The site on this ribonuclease P protein component from Oscillospiraceae posed a problem of mixed chemistry. Aromatic and small aliphatic side chains lay across a few strands and a neighboring helix, with lysines and arginines around them. A binder had to displace water from nonpolar surface while accommodating charges and backbone groups that are costly to dehydrate.

The target sequence was: MLFTTVLKDNKAFLRCYKKGRFCADSFVAAYFYPNGSPYNRLGITAGKKQGCAVTRNRIKRIVRAAYRLNEAEFPLGYDIVFVGRNDIGEKKTQDIERFIKKRLIKEMNKPVPNNNRSGRAKRK

The starting binder, a nanobody, was: EVQLVESGGGLVKPGGSLRLSCAASGFTVENYLMAWFRQAPGKEREFVSAINFIGITNYADSVKGRFTISRDNAKNSLYLQMNSLRAEDTAVYYCAATKGTGRLDSPEEDYDYWGQGTLVTVSS

Predicted complex (target, then binder):
């Protein structure tokens, strides 16, 4: 990965979950929060309900591969945490790529709505 | 089709407690960002509390420490336990949900589905 390091700090994971925006579909979600640097940090969570250690490691590998294949398209300066959901253990790298390309990157590029000077681009 | 039905509102004295329920149909609460909003007479609807699909919670400062959001996946329901009620907590309380995007402090515009509300009156 050229523009991304590993997210290791537990406080940074919690910050993403508590303060980050999320984008989700049926089998994967991503939380993202600005980190103040020119680089991204990538975290991947697969809980125990996703299966044994082998299955959880496969989930992490397919998500990491999908991210790496699309890294150049991501906006920079974000902590990004992927969370496996539901039947993700039955999915392939290509399924995660579709989520990234069609949903996540688009959502990450949307204006943040709580700046009063920027107007209300997300307002209904 | 998605429906949210609130219940448990009523008249209570200051210092009392109520538990609001929100029964969901047409989707699984575990897979959604769920929230409570409230609207006092003559005021704009305001955020009360949210819980994301991994169970992380957020509260408005005015209710922090007094209100507890929770969900029961088996009953497909969202709850708001309200303790130490005050006159300023008098409002119609709304259950809200969104699947695809959001954050724990999302404004009401980010929520796709809404209940009809349940009235809570805190009065001597």
């Amino acid at each position: 990965m050229l523009f991304t390091t590993v997210l290791k700090d537990n406080k940074a994971f919690l910050r993403c979950y508590k303060k980050g925006r999320f984008c989700a579909d049926s089998f994967v979600a991503a939380y993202f929060y600005p980190n103040g640097s020119p680089y991204n940090r990538l975290g991947i969570t697969a809980g125990k309900k996703q299966g044994c250690a082998v299955t959880r490691n496969r989930i992490k590998r397919i998500v990491r591969a999908a991210y790496r294949l699309n890294e150049a398209e991501f906006p920079l300066g974000y902590d990004i945490v992927f969370v496996g959901r539901n039947d993700i253990g039955e999915k392939k790298t290509q399924d995660i790529e579709r989520f990234i390309k069609k949903r996540l990157i688009k959502e990450m590029n949307k204006p943040v709505p709580n700046n009063n000077r920027s107007g209300r681009a997300k307002r209904k | 089709e998605v429906q949210l039905v609130e219940s448990g509102g009523g008249l209570v004295k200051p210092g009392g407690s109520l538990r609001l329920s929100c029964a969901a149909s047409g989707f699984t609460v575990e897979n959604y960002l769920m929230a409570w909003f409230r609207q006092a007479p003559g005021k704009e609807r305001e955020f009360v509390s949210a819980i994301n699909f991994i169970g992380i919670t957020n509260y408005a400062d005015s209710v922090k420490g007094r209100f507890t959001i929770s969900r029961d996946n088996a009953k497909n329901s969202l709850y708001l336990q309200m303790n130490s009620l005050r006159a300023e907590d008098t409002a119609v309380y709304y259950c809200a949900a969104t699947k695809g995007t959001g954050r724990l402090d999302s404004p009401e515009e980010d929520y796709d589905y809404w209940g009809q509300g349940t009235l809570v009156t805190v009065s001597s």

Residues are numbered sequentially along each chain, without an antibody numbering scheme. All structures and binding effects here were inferred by computation, and none was observed experimentally. Each design was compared with its parent, the best design up to that point.

The first design carried L33F in CDR1, where the binder's leucine lay against target Phe22. Assessed against the target, it showed a predicted loss in affinity and was dropped. No reliable pose emerged, so I could only suspect that a second ring was too bulky for that space.

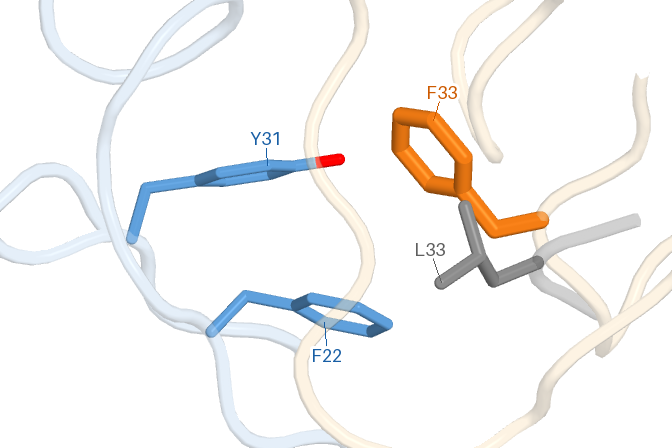
L33F is shown near target Phe22 and Tyr31, with the old side chain gray, the new one orange and the target's residues blue. These views use one predicted model apiece and draw its polar contacts as dashes; only those that persist from model to model count as bonds in the text.

N52L replaced a CDR2 asparagine that hydrogen-bonded to target Tyr31 and the backbone of Tyr17. The computed verdict was improved binding, and this became the parent. Leu52 settled against target Tyr17, Phe22 and Tyr31, while the pose shifted and binder Asn31 lost its hydrogen bond to target Arg85. Burying a leucine among these rings probably repaid more than the polar bonds had, since water competes for such bonds.

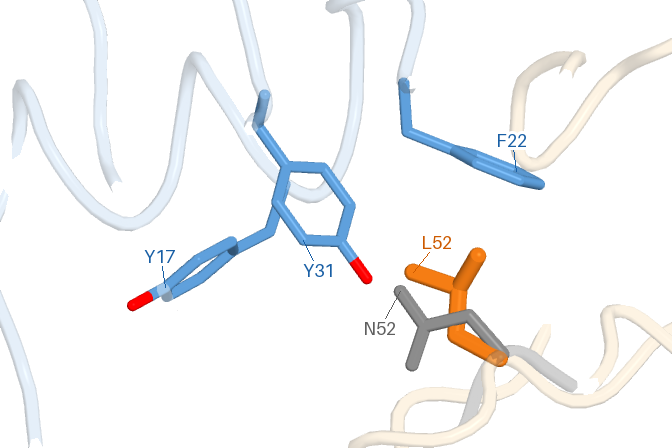
N52L is shown with target Tyr17, Phe22 and Tyr31.

F53S and G100P came together. In CDR2, Phe53 had covered target Phe22, Ala24, Ala29 and Tyr31, and in CDR3, Gly100 had made a main-chain hydrogen bond with target Ala24. The pair was predicted to strongly disfavor complex formation and was discarded. The complex could not be placed with confidence. Serine gives up the ring's nonpolar surface, while proline restricts the backbone and lacks an amide hydrogen, so either could have been responsible.

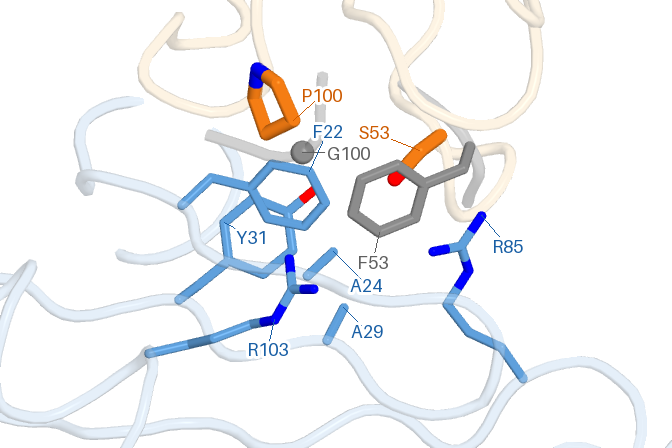
F53S and G100P are shown with target residues including Phe22, Ala24, Ala29 and Tyr31.

G100E changed the same glycine beside target Ala24, along with E109D at a CDR3 glutamate that rested on target Arg117. Modelled affinity improved over the parent, and both mutations were carried forward. Glu100 kept the main-chain bond and added packing and a salt bridge with target Arg103, while Asp109 only grazed target Arg117, Ala121 and Arg123. The new ion pair may have helped, but neither mutation was tested alone.

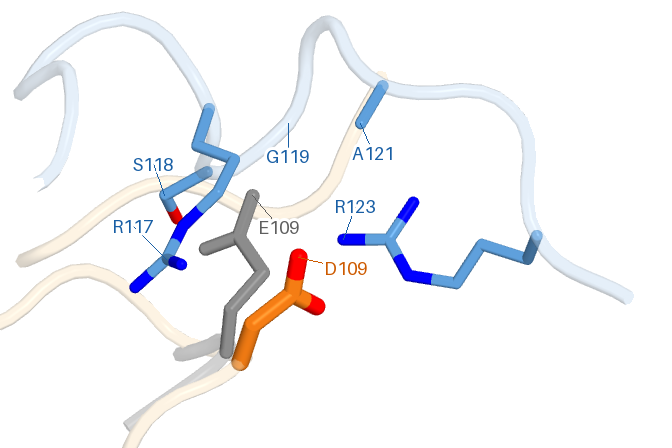
E109D is shown near target Arg117, Ala121 and Arg123.

E108T altered a CDR3 glutamate that just brushed target Gly119. With it applied, predicted binding went down sharply, and the parent stood. Thr108 found no lasting partner, although binder Asn31 regained contact with target Arg85. These contacts did not explain so large a loss, though removing negative charge near a basic target may have mattered.

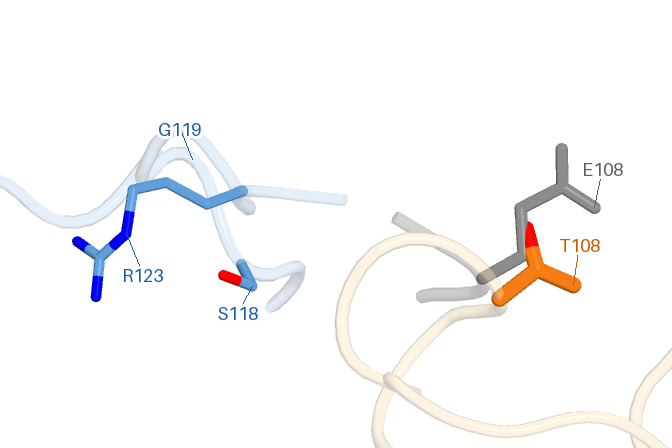
E108T is shown near target Ser118, Gly119 and Arg123.

The next design combined F53Y, at the ring now lying on target Ala29 and Tyr31, with R103Q, at a binder CDR3 arginine that leaned on target Arg21. It showed a large loss in computed affinity and was set aside. Gln103 still met Arg21, but Tyr53 lay against target Arg85 instead of its former partners. The added hydroxyl may have suited the nonpolar patch poorly, although the glutamine could also have been responsible.

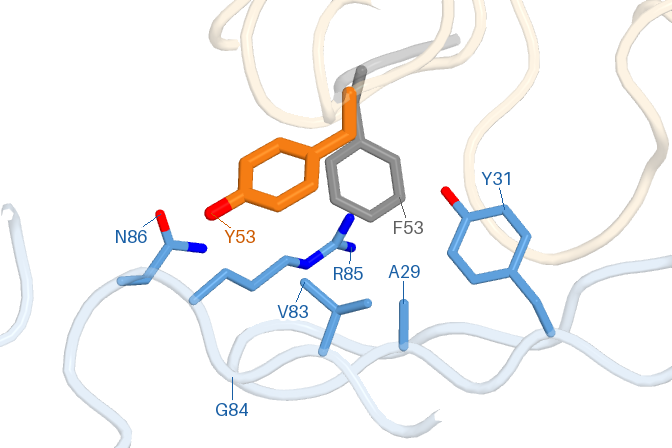
F53Y is shown with target residues including Ala29, Tyr31 and Arg85.

E30L and L104I replaced a CDR1 glutamate that formed a salt bridge with target Lys49 and a CDR3 leucine that lay along target Lys18. The predicted verdict was reduced binding, so the parent remained. Leu30 had no persistent contact, Ile104 stayed on Lys18, and binder Ile54 reached target Tyr31. Losing the ion pair was a plausible cause, though the altered branching at 104 could not be excluded.

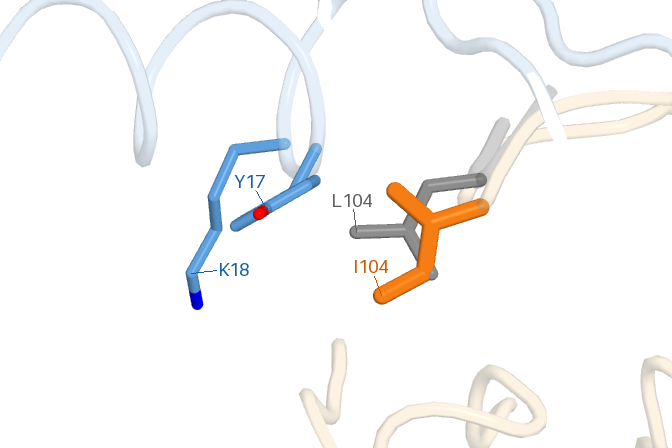
L104I is shown with target Tyr17 and Lys18.

F53L and E100H changed the ring on target Ala29 and Tyr31 together with the glutamate that engaged target Ala24 and Arg103. Expected affinity was greatly diminished versus the parent, and neither was kept. With no trustworthy pose, I could not distinguish the loss of a flat aromatic face from the effect of the histidine.

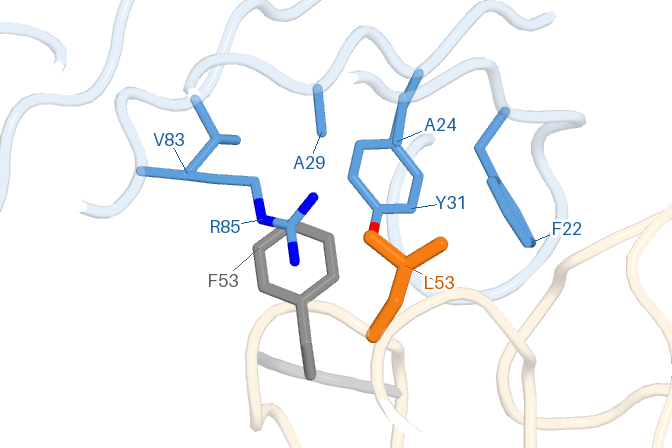
F53L is shown with target residues including Phe22, Ala29 and Tyr31.

E100P and R103H replaced the same glutamate and the binder arginine beside target Arg21. In the model they strongly disfavored complex formation, and the parent stayed. Again there was no dependable arrangement. Both designs with proline at binder position 100 had fared badly, consistent with disturbed backbone pairing, but each carried a second mutation.

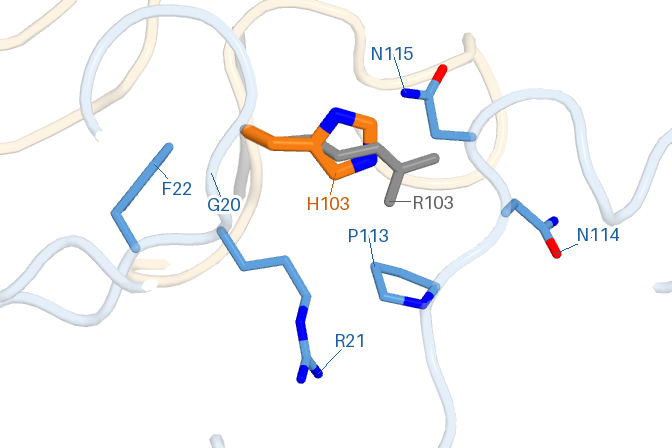
The binder's R103H is shown near target Gly20, Arg21 and Phe22.

I56V shortened a CDR2 isoleucine that sat against target Tyr17 and Lys18. With it applied, predicted binding stayed about flat, and the parent kept its isoleucine. Valine reached both of the same residues, suggesting that the extra carbon contributed little.

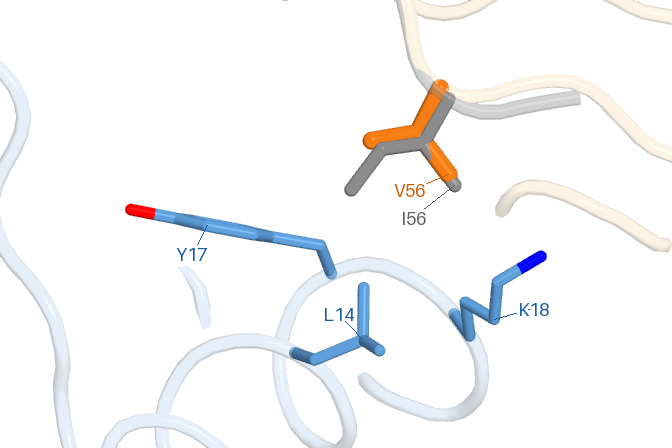
I56V is shown with target Leu14, Tyr17 and Lys18.

E100R changed the glutamate paired with target Arg103, while R103K changed the binder's own arginine against target Arg21. This design showed a loss in computed affinity and was not retained. Arg100 preserved the main-chain bond to target Ala24, and Lys103 still touched Arg21. However, a positive charge now sat close to target Arg103, so repulsion was the likeliest explanation, although the lysine's share was unknown.

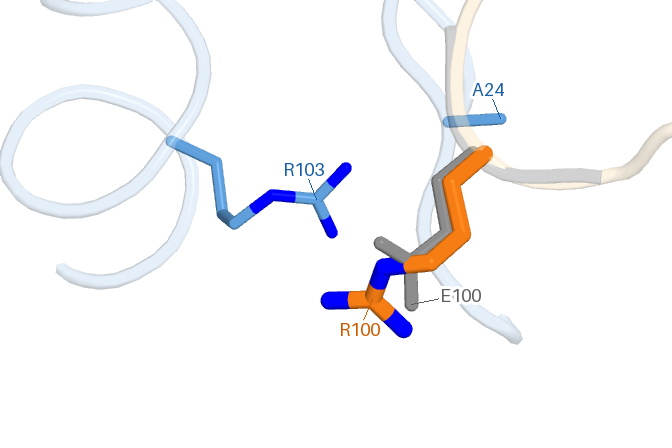
E100R is shown with target Ala24 and Arg103.

I54L, at a CDR2 isoleucine resting on target Tyr17, came with R103S, at the arginine beside target Arg21. The modelled verdict was reduced binding, and both were dropped. The pose moved, with Leu54 touching target Val83 as well as Tyr17, and Ser103 only skimming target Gly20, Arg21 and Phe22. Serine may have been too short to replace the arginine's packing, or the leucine may have displaced the binder.

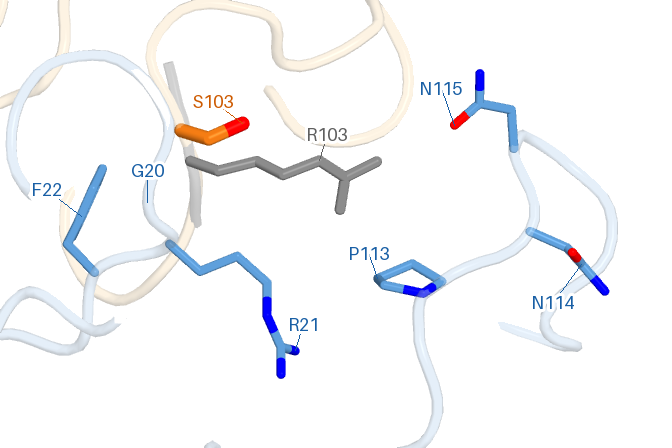
The binder's R103S is shown near target Gly20, Arg21 and Phe22.

T98L replaced a CDR3 threonine with no regular target partner, and E100G returned the glutamate that engaged target Ala24 and Arg103 to glycine. Predicted affinity improved over the parent, and both mutations were carried forward. Leu98 lay against target Phe22, while Gly100 kept the main-chain bond without the salt bridge. That ion pair was apparently dispensable here. Further burial of Phe22 or a more accommodating backbone could have supplied the gain, but the two were not separated.

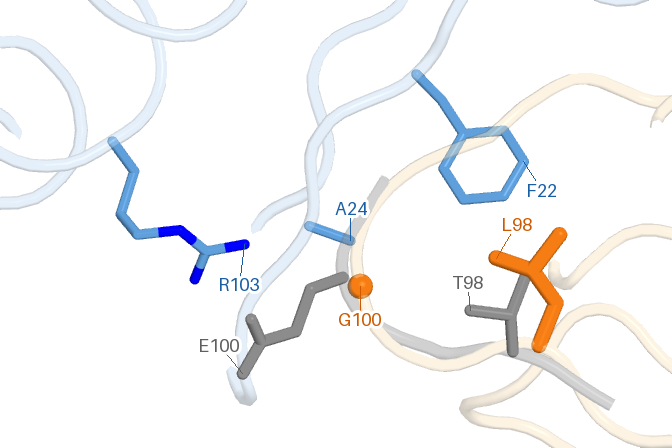
E100G and T98L are shown with target Phe22, Ala24 and Arg103.

R103Q and S106D changed the binder arginine, which now only grazed target Gly20, Arg21 and Phe22, and a CDR3 serine with no sustained contact. Together they were predicted to strongly disfavor complex formation, and the parent held. No convincing pose was available to explain why. Every design replacing binder Arg103 had lost ground, hinting at a role in shaping the loop, but always alongside another mutation.

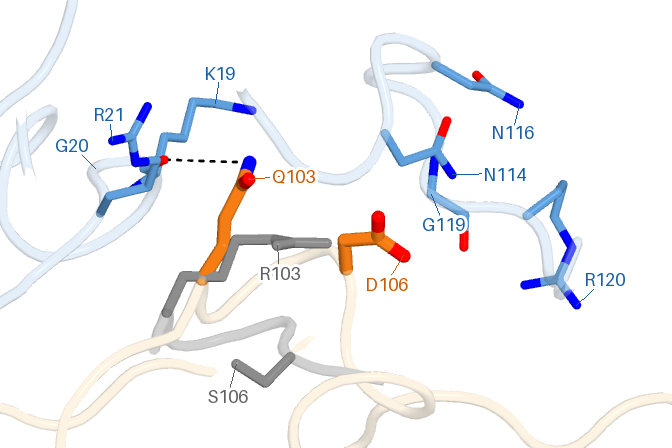
R103Q and S106D are shown near target residues including Lys19, Gly20, Arg21 and Arg120.

L104Q and D105Y altered adjacent CDR3 residues, a leucine in light contact with target Tyr17 and Lys18 and an aspartate with no stable partner. With both applied, computed binding went down steeply, and neither was kept. Gln104 lay along target Lys18 and hydrogen-bonded to its backbone, while Tyr105 stayed unengaged. Binder Asn31 gained a hydrogen bond to target Arg85, and the backbone of binder Thr57 gained one to Lys18, but binder Phe53 left target Tyr31 for Arg85. The added polar bonds may not have compensated for disturbed aromatic packing.

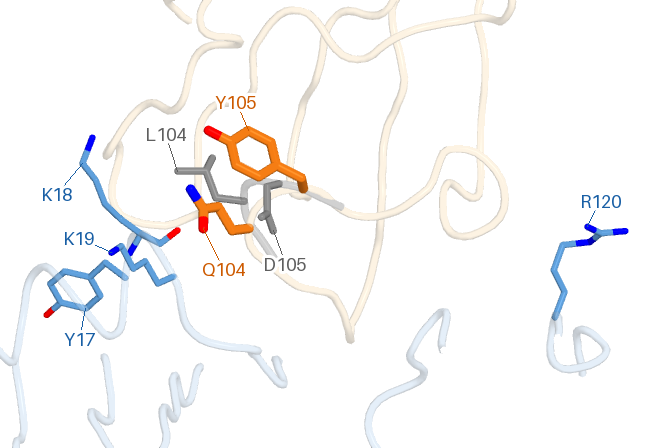
L104Q and D105Y are shown with target Tyr17, Lys18, Lys19 and Arg120.

L104S changed only that leucine near target Tyr17 and Lys18. It showed a large predicted loss in affinity and was discarded. Ser104 also touched Lys18 and bonded to its backbone, and binder Phe53 reached target Val83, but binder Leu52 came away from target Phe22. I inferred that Leu104 helped support the neighboring nonpolar cluster despite its slight direct contact.

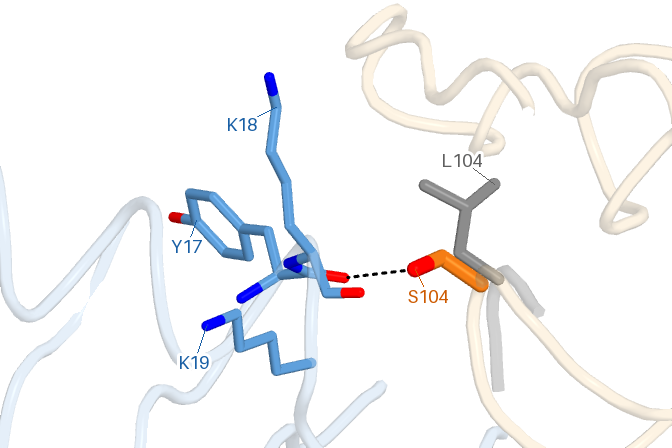
L104S is shown with target Tyr17, Lys18 and Lys19.

The best design overall was the one made by T98L and E100G, which differed from the start by N52L, T98L and E109D. Its predicted binding was far better than the start's, and its interface was modelled with moderate confidence.

Its sequence was: EVQLVESGGGLVKPGGSLRLSCAASGFTVENYLMAWFRQAPGKEREFVSAILFIGITNYADSVKGRFTISRDNAKNSLYLQMNSLRAEDTAVYYCAALKGTGRLDSPEDDYDYWGQGTLVTVSS

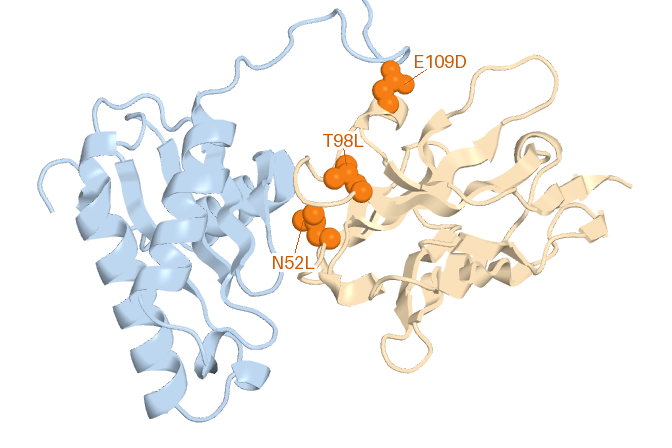
The whole final complex is shown with the target pale blue, the binder pale orange and the side chains that differ from the start as orange spheres.

Taken together, the predictions favored a nonpolar cover over target Tyr17, Phe22 and Tyr31. It was built from leucines at binder positions 33, 52 and 98, phenylalanine at 53 and isoleucines at 54 and 56, with valine about as good at 56. Beside it, binder Gly100 and Gly102 paired with the backbone of target Ala24 and Phe22, and binder Thr101 rested on target Cys23 and Glu107. Binder Glu30 and Asn31 supplied polar links to target Lys49 and Asn86.

The clearest things to avoid, each tested alone, were phenylalanine at binder position 33, serine in place of Leu104 and threonine in place of Glu108. Less directly, the paired mutations favored keeping binder Glu30, Phe53 and Arg103, and avoiding proline or positive charge at 100. Extra hydrogen bonds did not improve predicted binding when they came at the expense of packing against the target's aromatic rings.